The binder covers a mostly helical surface on a nucleotidyltransferase family protein from an unclassified Demequina. Leucine, alanine and valine side chains lie there alongside charged glutamates and arginines, and a few loop residues complete the site.

Target sequence: MLDWDEVRARIVALGMGLDDVILMGSGPMLAHGLVDRIGDVDLVARGAAWRHAALCGSSEAGARGDQVVRLHGSVEVFSGWFGRPADEVFATASRVDGILVGSLEEVLAFKLVLGRPKDLPHIAILREAIRRSGTSFS

The binder is a nanobody, with three binding loops (CDR1, CDR2 and CDR3) on a supporting framework.

Starting sequence: EVQLVESGGRLVRTGGSLRLSCAASGSTNDLFAIGWFRQAPGKEREVVALIFPVLGWIWHADFVKGRFTISRDNAKNTVYLQMNSLKPEDTAVYYCAALLASTLLLYWGQGTQVTVSS

Here is the predicted structure of the unmutated complex.
């Protein structure tokens, strides 16, 4: 299990352009302090950053149709997100401590589509955090 | 403050088609997610397809991909599930569900039974 500083260090160590890499999965929850630790570092990369990742490891088709590269340190790099092109995910990103992170709305959406019982506590946390922020959806 | 009423569930032969409807009323312009879940006897409820109006994203579960299509008629505040190439394993109670964008409260319909016979 990894804290925020450990996750940031692993992303930076990849040597990819940070404007073309976005932290997804449970990572945005960690970045916003909604959870203390996560198990995996899930990244979506575009352009040269994706090509860099694909040279560092073997790419394969993921279960959801996106290409994935599995790297050391529990890092996974995806070419898209649940079948969505990478650029759509970047459109709602924010920057936290130098790292692009997916919106909490994006995290909520993909946890809903996963439908796993283990995500229910995270879904509850996300719903409360989004409500408290008063974030307007548009 | 959303009410959901499913309709269209019935007995249908294997290979047949069926369209489910979910009539939504209330805060229907304020949806984070709306779509379909199902629960077969003795199994856990599973997500079938969702529309995320805020994100502009429509998603279908892999086990229905190419066979089922979710759609929404905003003028009628109705969400549909077009079910083609039905199999006996699609037999379940189908539930409409909605998550409001502003409150993030989750609402469920009462369900509609779909039975697929050989």
């Amino acid at each position: 299990m990894l804290d925020w500083d450990e996750v940031r260090a692993r992303i930076v160590a990849l040597g990819m352009g940070l404007d073309d890499v976005i932290l997804m999965g449970s990572g945005p929850m960690l970045a916003h302090g909604l959870v203390d630790r996560i198990g995996d570092v899930d990244l979506v990369a575009r352009g040269a950053a994706w090509r860099h990742a694909a040279l560092c490891g073997s790419s394969e088709a993921g279960a959801r149709g996106d290409q994935v590269v599995r790297l050391h340190g529990s890092v996974e790099v995806f070419s898209g997100w649940f079948g969505r092109p990478a650029d759509e995910v970047f459109a709602t990103a924010s920057r936290v401590d130098g790292i692009l992170v997916g919106s909490l709305e994006e995290v909520l959406a993909f946890k809903l589509v996963l439908g796993r019982p283990k995500d229910l506590p995270h879904i509850a946390i996300l719903r409360e955090a989004i409500r408290r922020s008063g974030t307007s959806f548009s | 403050e959303v009410q959901l009423v499913e309709s269209g569930g019935r007995l249908v032969r294997t290979g047949g088609s069926l369209r489910l409807s979910c009539a939504a009323s209330g805060s229907t312009n304020d949806l984070f997610a709306i779509g379909w879940f199902r629960q077969a006897p003795g199994k856990e409820r599973e997500v079938v397809a969702l529309i995320f109006p805020v994100l502009g994203w429509i998603w279908h579960a892999d086990f229905v991909k190419g066979r089922f299509t979710i759609s929404r008629d905003n003028a009628k505040n109705t969400v549909y599930l077009q079910m083609n190439s039905l199999k006996p394993e699609d037999t379940a109670v189908y539930y409409c569900a909605a998550l409001l964008a502003s409150t993030l409260l989750l609402y469920w319909g009462q369900g509609t039974q779909v039975t697929v016979s050989s």

All the structures here are computed, as are the outcomes judged from their interfaces, and nothing is measured. Numbering is sequential along each chain and follows no antibody scheme. Each round makes one swap in the running best, which at first is the starting nanobody.

Q: What does Phe32Leu do in CDR1?

A: Predicted binding is reduced. The binder's Phe32 rests against Glu105, Leu108, Ala109 and Leu112 on a target helix, whereas the leucine variant cannot be placed on the target with confidence. Leucine is also hydrophobic, but may be too small to replace the flat ring.

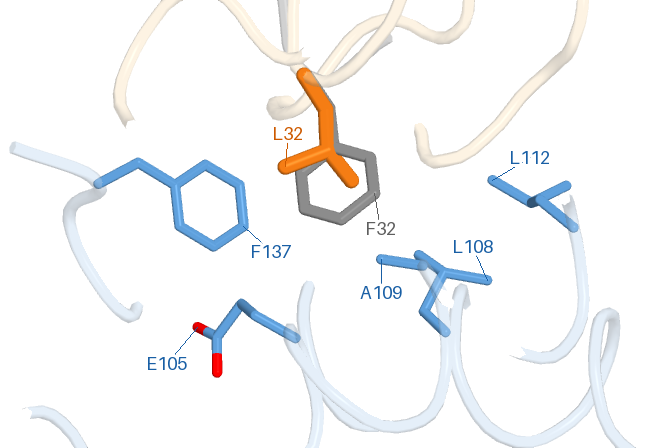
Phe32Leu is overlaid on the earlier design's pose, with the old side chain gray, the new one orange, and target Glu105, Leu108, Ala109, Leu112 and Phe137 blue. Here and below, any dashes link polar atoms that lie close in one sampled model; a bond that most other predictions lack is treated as absent in the text.

Q: How does Thr103Gln fare in CDR3?

A: The swap is predicted to be damaging. Threonine only grazes the target's Arg131, and with the longer glutamine no reliable complex emerges. So faint an original contact does not explain the loss.

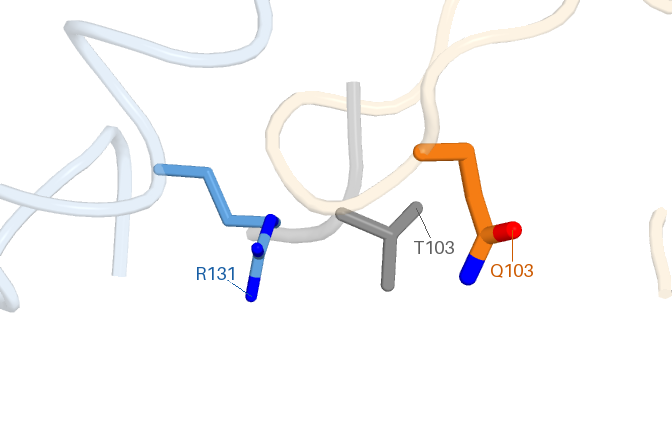
Thr103Gln is shown beside target Arg131.

Q: What follows from Trp59Met in CDR2?

A: It reduces predicted binding. Tryptophan lies against the target's Val113, while the methionine variant has no dependable placement. The broad ring may help steady this version of the nanobody in a way that a flexible chain does not.

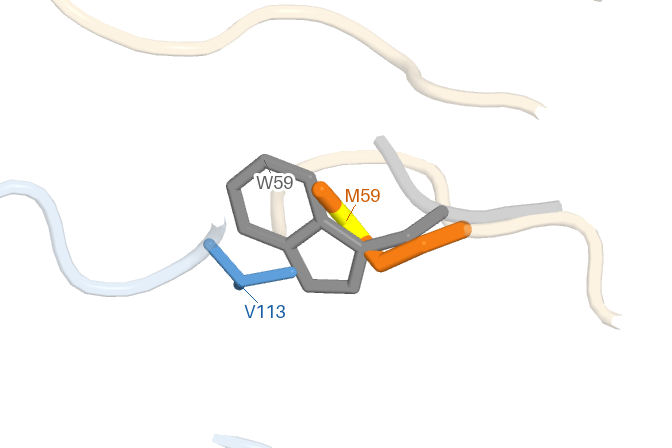
Trp59Met is shown with target Val113.

Q: What about Val54Phe, also in CDR2?

A: This is predicted to be damaging. Valine has no consistent contact with the target, and phenylalanine leaves the binding arrangement uncertain. The ring might crowd the loop, but the contacts do not establish a cause.

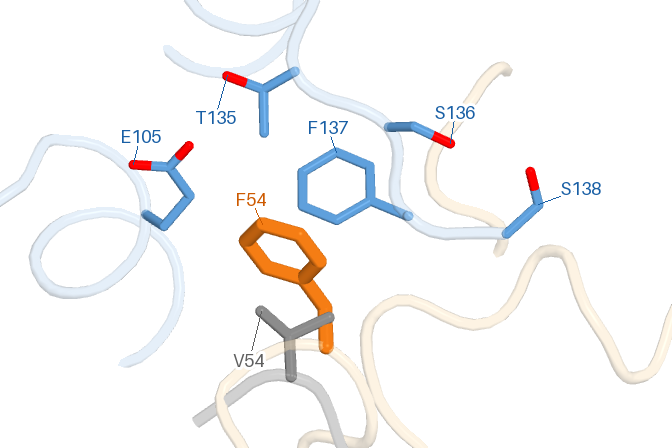
Val54Phe appears near target Glu105, Thr135, Ser136, Phe137 and Ser138.

Q: How does CDR1 respond to Phe32Trp?

A: Predicted binding is reduced. Phenylalanine's fit against target Glu105, Leu108, Ala109 and Leu112 gives way to an uncertain complex. Aromatic character alone seems insufficient, and the double ring may be too bulky for this spot.

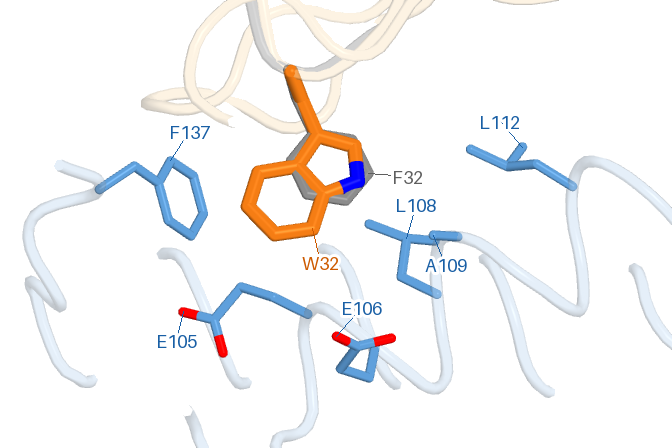
Phe32Trp is overlaid on the earlier pose beside target Glu105, Glu106, Leu108, Ala109, Leu112 and Phe137.

Q: What is the effect of Phe52His in CDR2?

A: The prediction is that it damages binding. Phe52 covers the target's Ala109, Leu112 and Val113, all nonpolar, and the histidine variant finds no convincing position. A smaller, more polar ring probably suits this patch poorly.

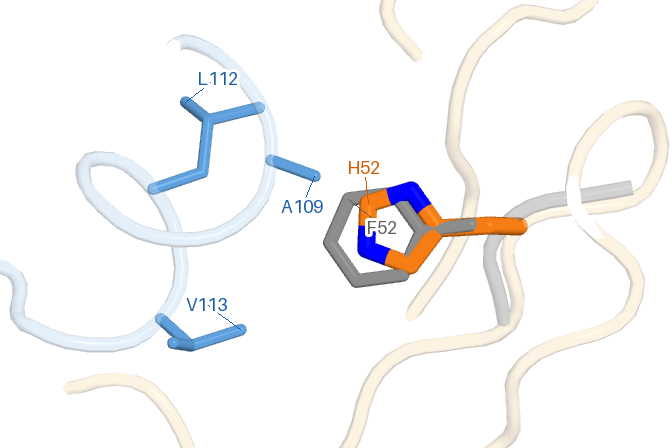
Phe52His is overlaid on the earlier pose with target Ala109, Leu112 and Val113.

Q: What happens with Phe32Tyr in CDR1?

A: This swap reduces predicted binding. Tyrosine adds just a hydroxyl to the ring that meets target Glu105, Leu108, Ala109 and Leu112, yet the complex is no longer modelled confidently. The hydroxyl may lack room or a hydrogen-bond partner.

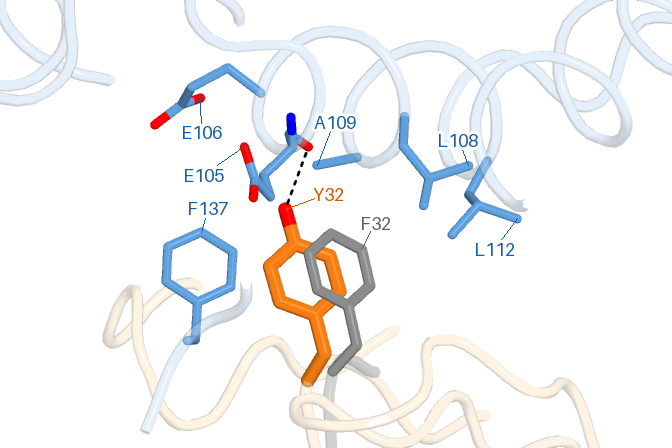
Phe32Tyr is shown with target Glu105, Glu106, Leu108, Ala109, Leu112 and Phe137.

Q: And Phe52Tyr in CDR2?

A: It is predicted to be damaging, so the starting nanobody remains the running best. Phenylalanine sits on target Ala109, Leu112 and Val113, but the tyrosine variant's placement is unreliable. Together with histidine, this suggests that the patch disfavors polar groups on the ring, which are costly to bury without a partner.

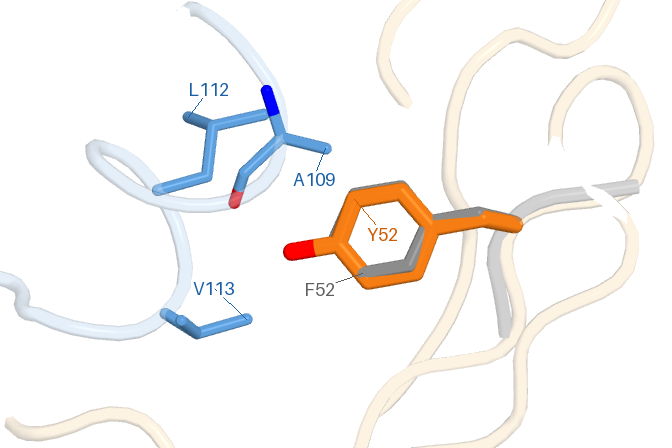
Phe52Tyr is overlaid on the earlier pose beside target Ala109, Leu112 and Val113.

Q: What comes of Gly56Arg in CDR2?

A: Predicted binding is improved, and Arg56 joins the running best. Neither glycine nor arginine keeps a steady contact with the target, so the contacts leave the gain unexplained. An indirect effect is possible, since replacing glycine restricts a loop's flexibility.

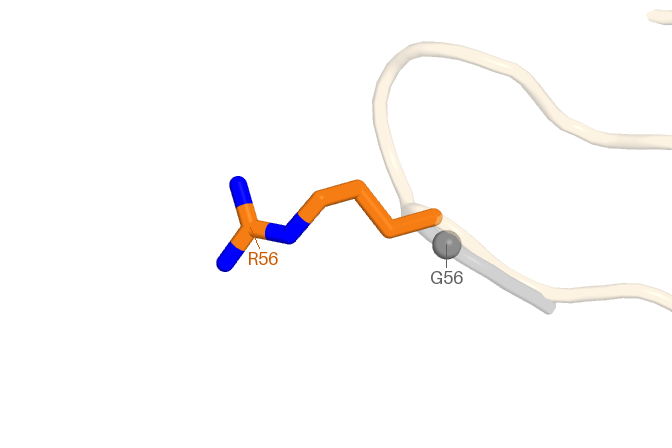
Gly56Arg is shown with no target residue close enough to draw.

Q: How does Leu104Val fare in CDR3?

A: The swap is predicted to be tolerated, and the running best keeps leucine. Leu104 leans on the target's Arg127 and Ile130, and its backbone forms a hydrogen bond to Arg127. The shorter valine retains only the packing against Arg127, which suggests that the other interactions add little in this design.

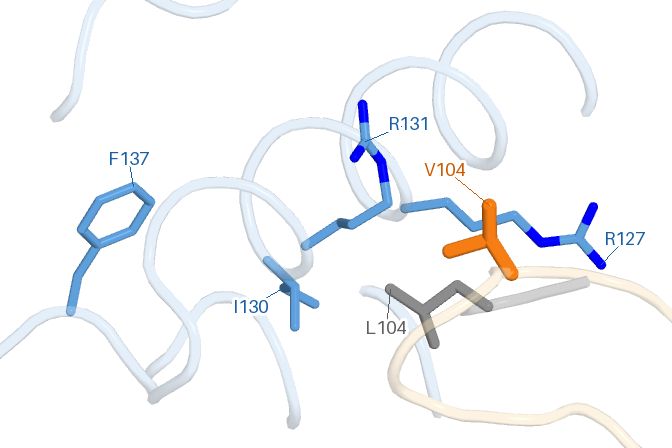
Leu104Val appears with target Arg127, Ile130, Arg131 and Phe137.

Q: What does Leu106Trp do in CDR3?

A: Predicted binding is greatly improved, and the swap is carried forward. Leucine only brushes the target's Arg127, whereas tryptophan settles against the target's Leu112. The binder's Trp57 also gains contact with target Phe110. The larger ring plausibly reaches nonpolar surface that leucine misses, and may help seat CDR2 as well.

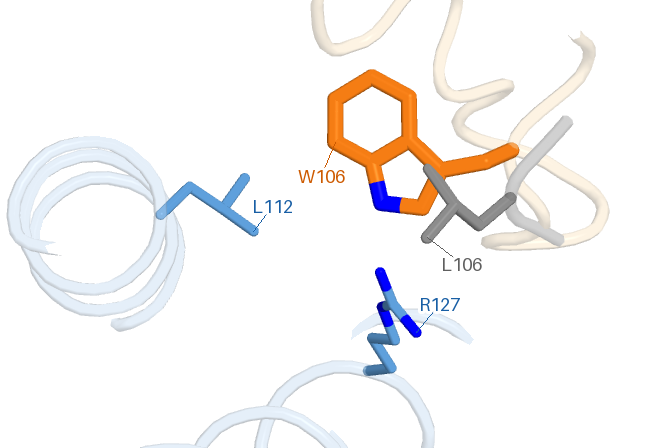
Leu106Trp is shown with target Leu112 and Arg127.

Q: What is the effect of Ala101Phe in CDR3?

A: Predicted binding is essentially unchanged, so alanine stays. In the running best, Ala101 touches the target's Phe137, while phenylalanine meets the target's Glu105 instead. The extra bulk seems to trade one contact for another without a net benefit.

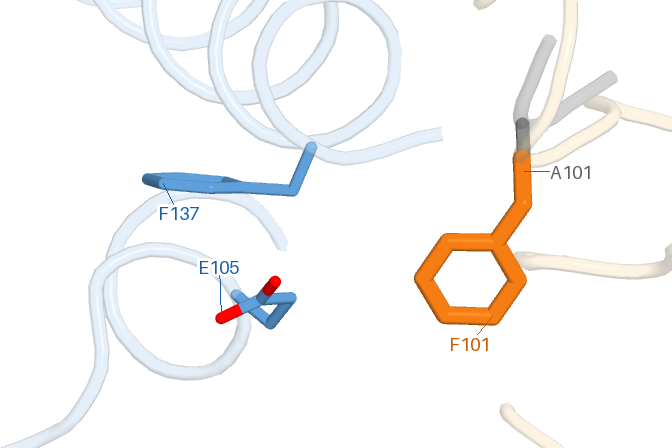
Ala101Phe appears beside target Glu105 and Phe137.

Q: How does CDR2 respond to Trp59Asn?

A: This is predicted to be tolerated, though it is not carried forward. Both tryptophan and the small, polar asparagine contact target Val113, so a large ring appears dispensable here. The predicted loss with methionine comes in a design lacking Arg56 and Trp106, and the present interface may depend less on position 59.

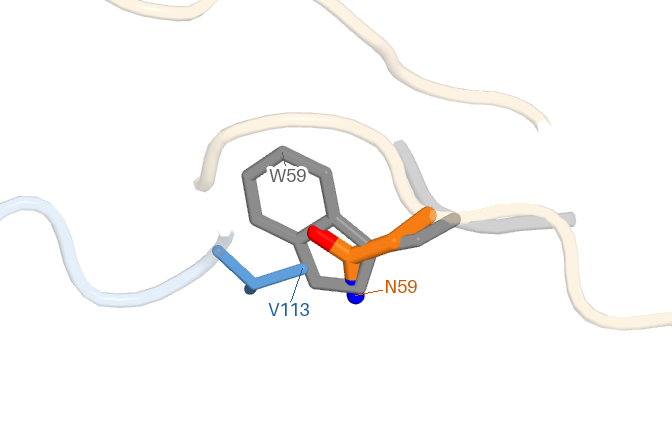
Trp59Asn is shown with target Val113.

Q: What follows from Leu99Met in CDR3?

A: The swap is predicted to be advantageous, and Met99 enters the running best. Leucine makes only glancing contact with target Leu112 and Arg127, while methionine packs against Leu112. Its unbranched, flexible chain probably reaches this hydrophobic spot more easily.

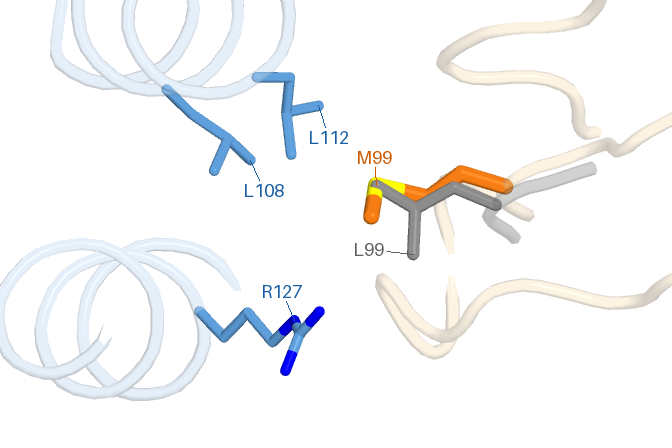
Leu99Met appears with target Leu108, Leu112 and Arg127.

Q: What happens with Trp106Met in CDR3?

A: Predicted binding is reduced, and tryptophan is retained. Methionine gives up the contact with target Leu112 and merely skims Arg127, as leucine does at this position. Both comparisons suggest that reaching Leu112 from here takes a broad side chain, and that hydrophobicity alone is not enough.

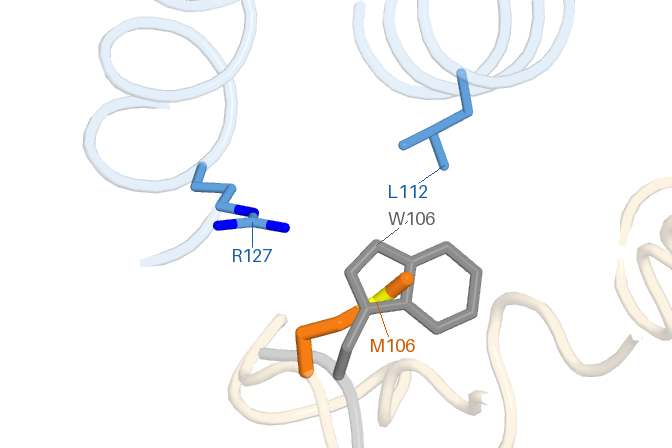
Trp106Met is shown with target Leu112 and Arg127.

Q: What about Thr103Asp in CDR3?

A: This round leaves predicted binding about the same, and threonine stays. Threonine lightly touches target Arg131, and aspartate lightly touches both Arg127 and Arg131. Opposite charges could attract, but no salt bridge is modelled. Glutamine's poorer result comes in the starting design, so the two swaps are not directly comparable.

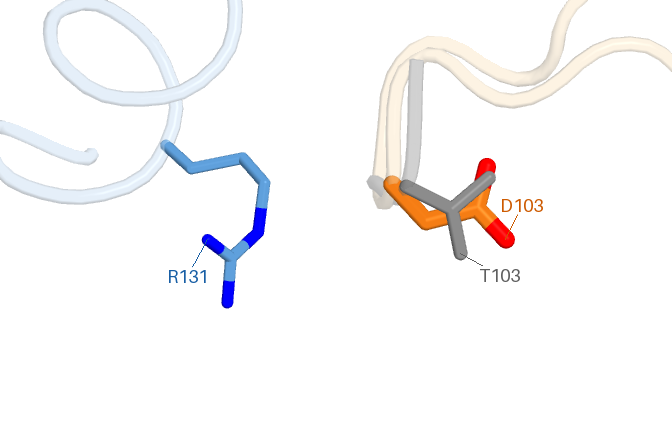
Thr103Asp appears beside target Arg131.

Q: How does Leu55Val fare in CDR2?

A: It is predicted to be tolerated, and the running best keeps leucine. Both side chains lie against target Glu105 and Glu106. Val55 adds a backbone hydrogen bond to target Arg84, and the binder's Val54 gains contact with Glu105. Extra contacts, then, do not always improve predicted binding.

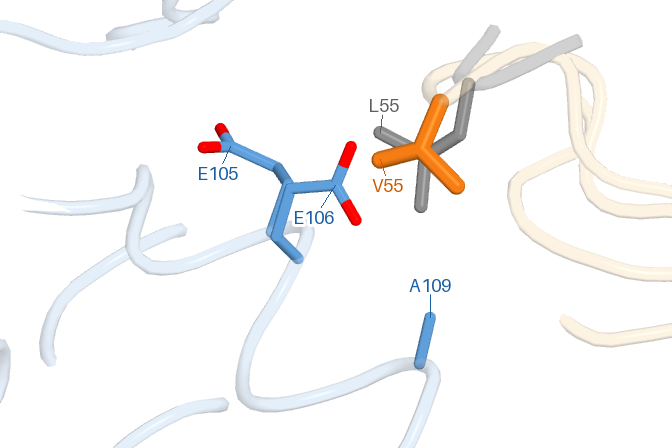
Leu55Val is shown with target Glu105, Glu106 and Ala109.

The best design of the series carries Gly56Arg, Leu99Met and Leu106Trp. Its predicted binding is greatly improved over the start, and its interface is modelled with confidence.

Final sequence: EVQLVESGGRLVRTGGSLRLSCAASGSTNDLFAIGWFRQAPGKEREVVALIFPVLRWIWHADFVKGRFTISRDNAKNTVYLQMNSLKPEDTAVYYCAAMLASTLLWYWGQGTQVTVSS

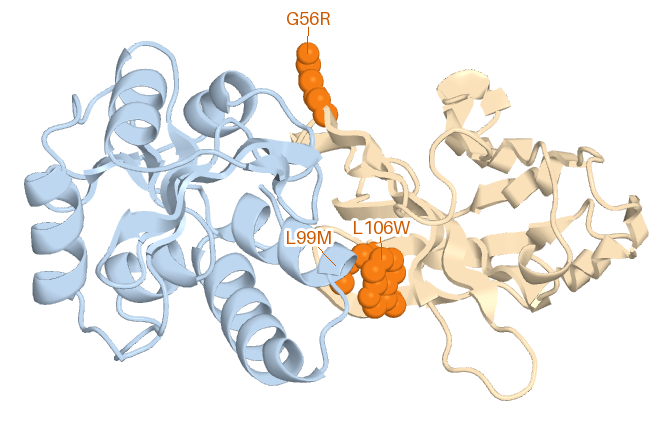
The whole final complex is shown with the target pale blue, the binder pale orange, and the side chains that differ from the start as orange spheres.

The predictions favor a binder that covers the target's helical patch of Leu108, Ala109, Leu112 and Val113 with well-fitted hydrophobic side chains. At binder positions 32 and 52, phenylalanine outranks every alternative tried, although these comparisons all use the starting design. In CDR3, tryptophan at 106 and methionine at 99 are preferred, and both reach target Leu112. Arginine is favored over glycine at 56, for reasons the contacts do not reveal. The binder's Trp57 spans target Phe82, Arg84, Ala109, Phe110 and Val113, and its framework Val47 meets Val113, but no swap tests either.

Other binder positions look more permissive. Valine at 55 or 104, asparagine at 59, phenylalanine at 101 and aspartate at 103 are each predicted to be tolerated, without gain, in the designs where they are tried.

The predictions argue against shrinking, enlarging or adding a hydroxyl to the side chain at 32, putting a polar ring at 52, or using leucine or methionine at 106. In the starting design they also disfavor phenylalanine at 54, methionine at 59 and glutamine at 103. Added bulk appears most useful where it reaches the nonpolar surface around the target's Leu112.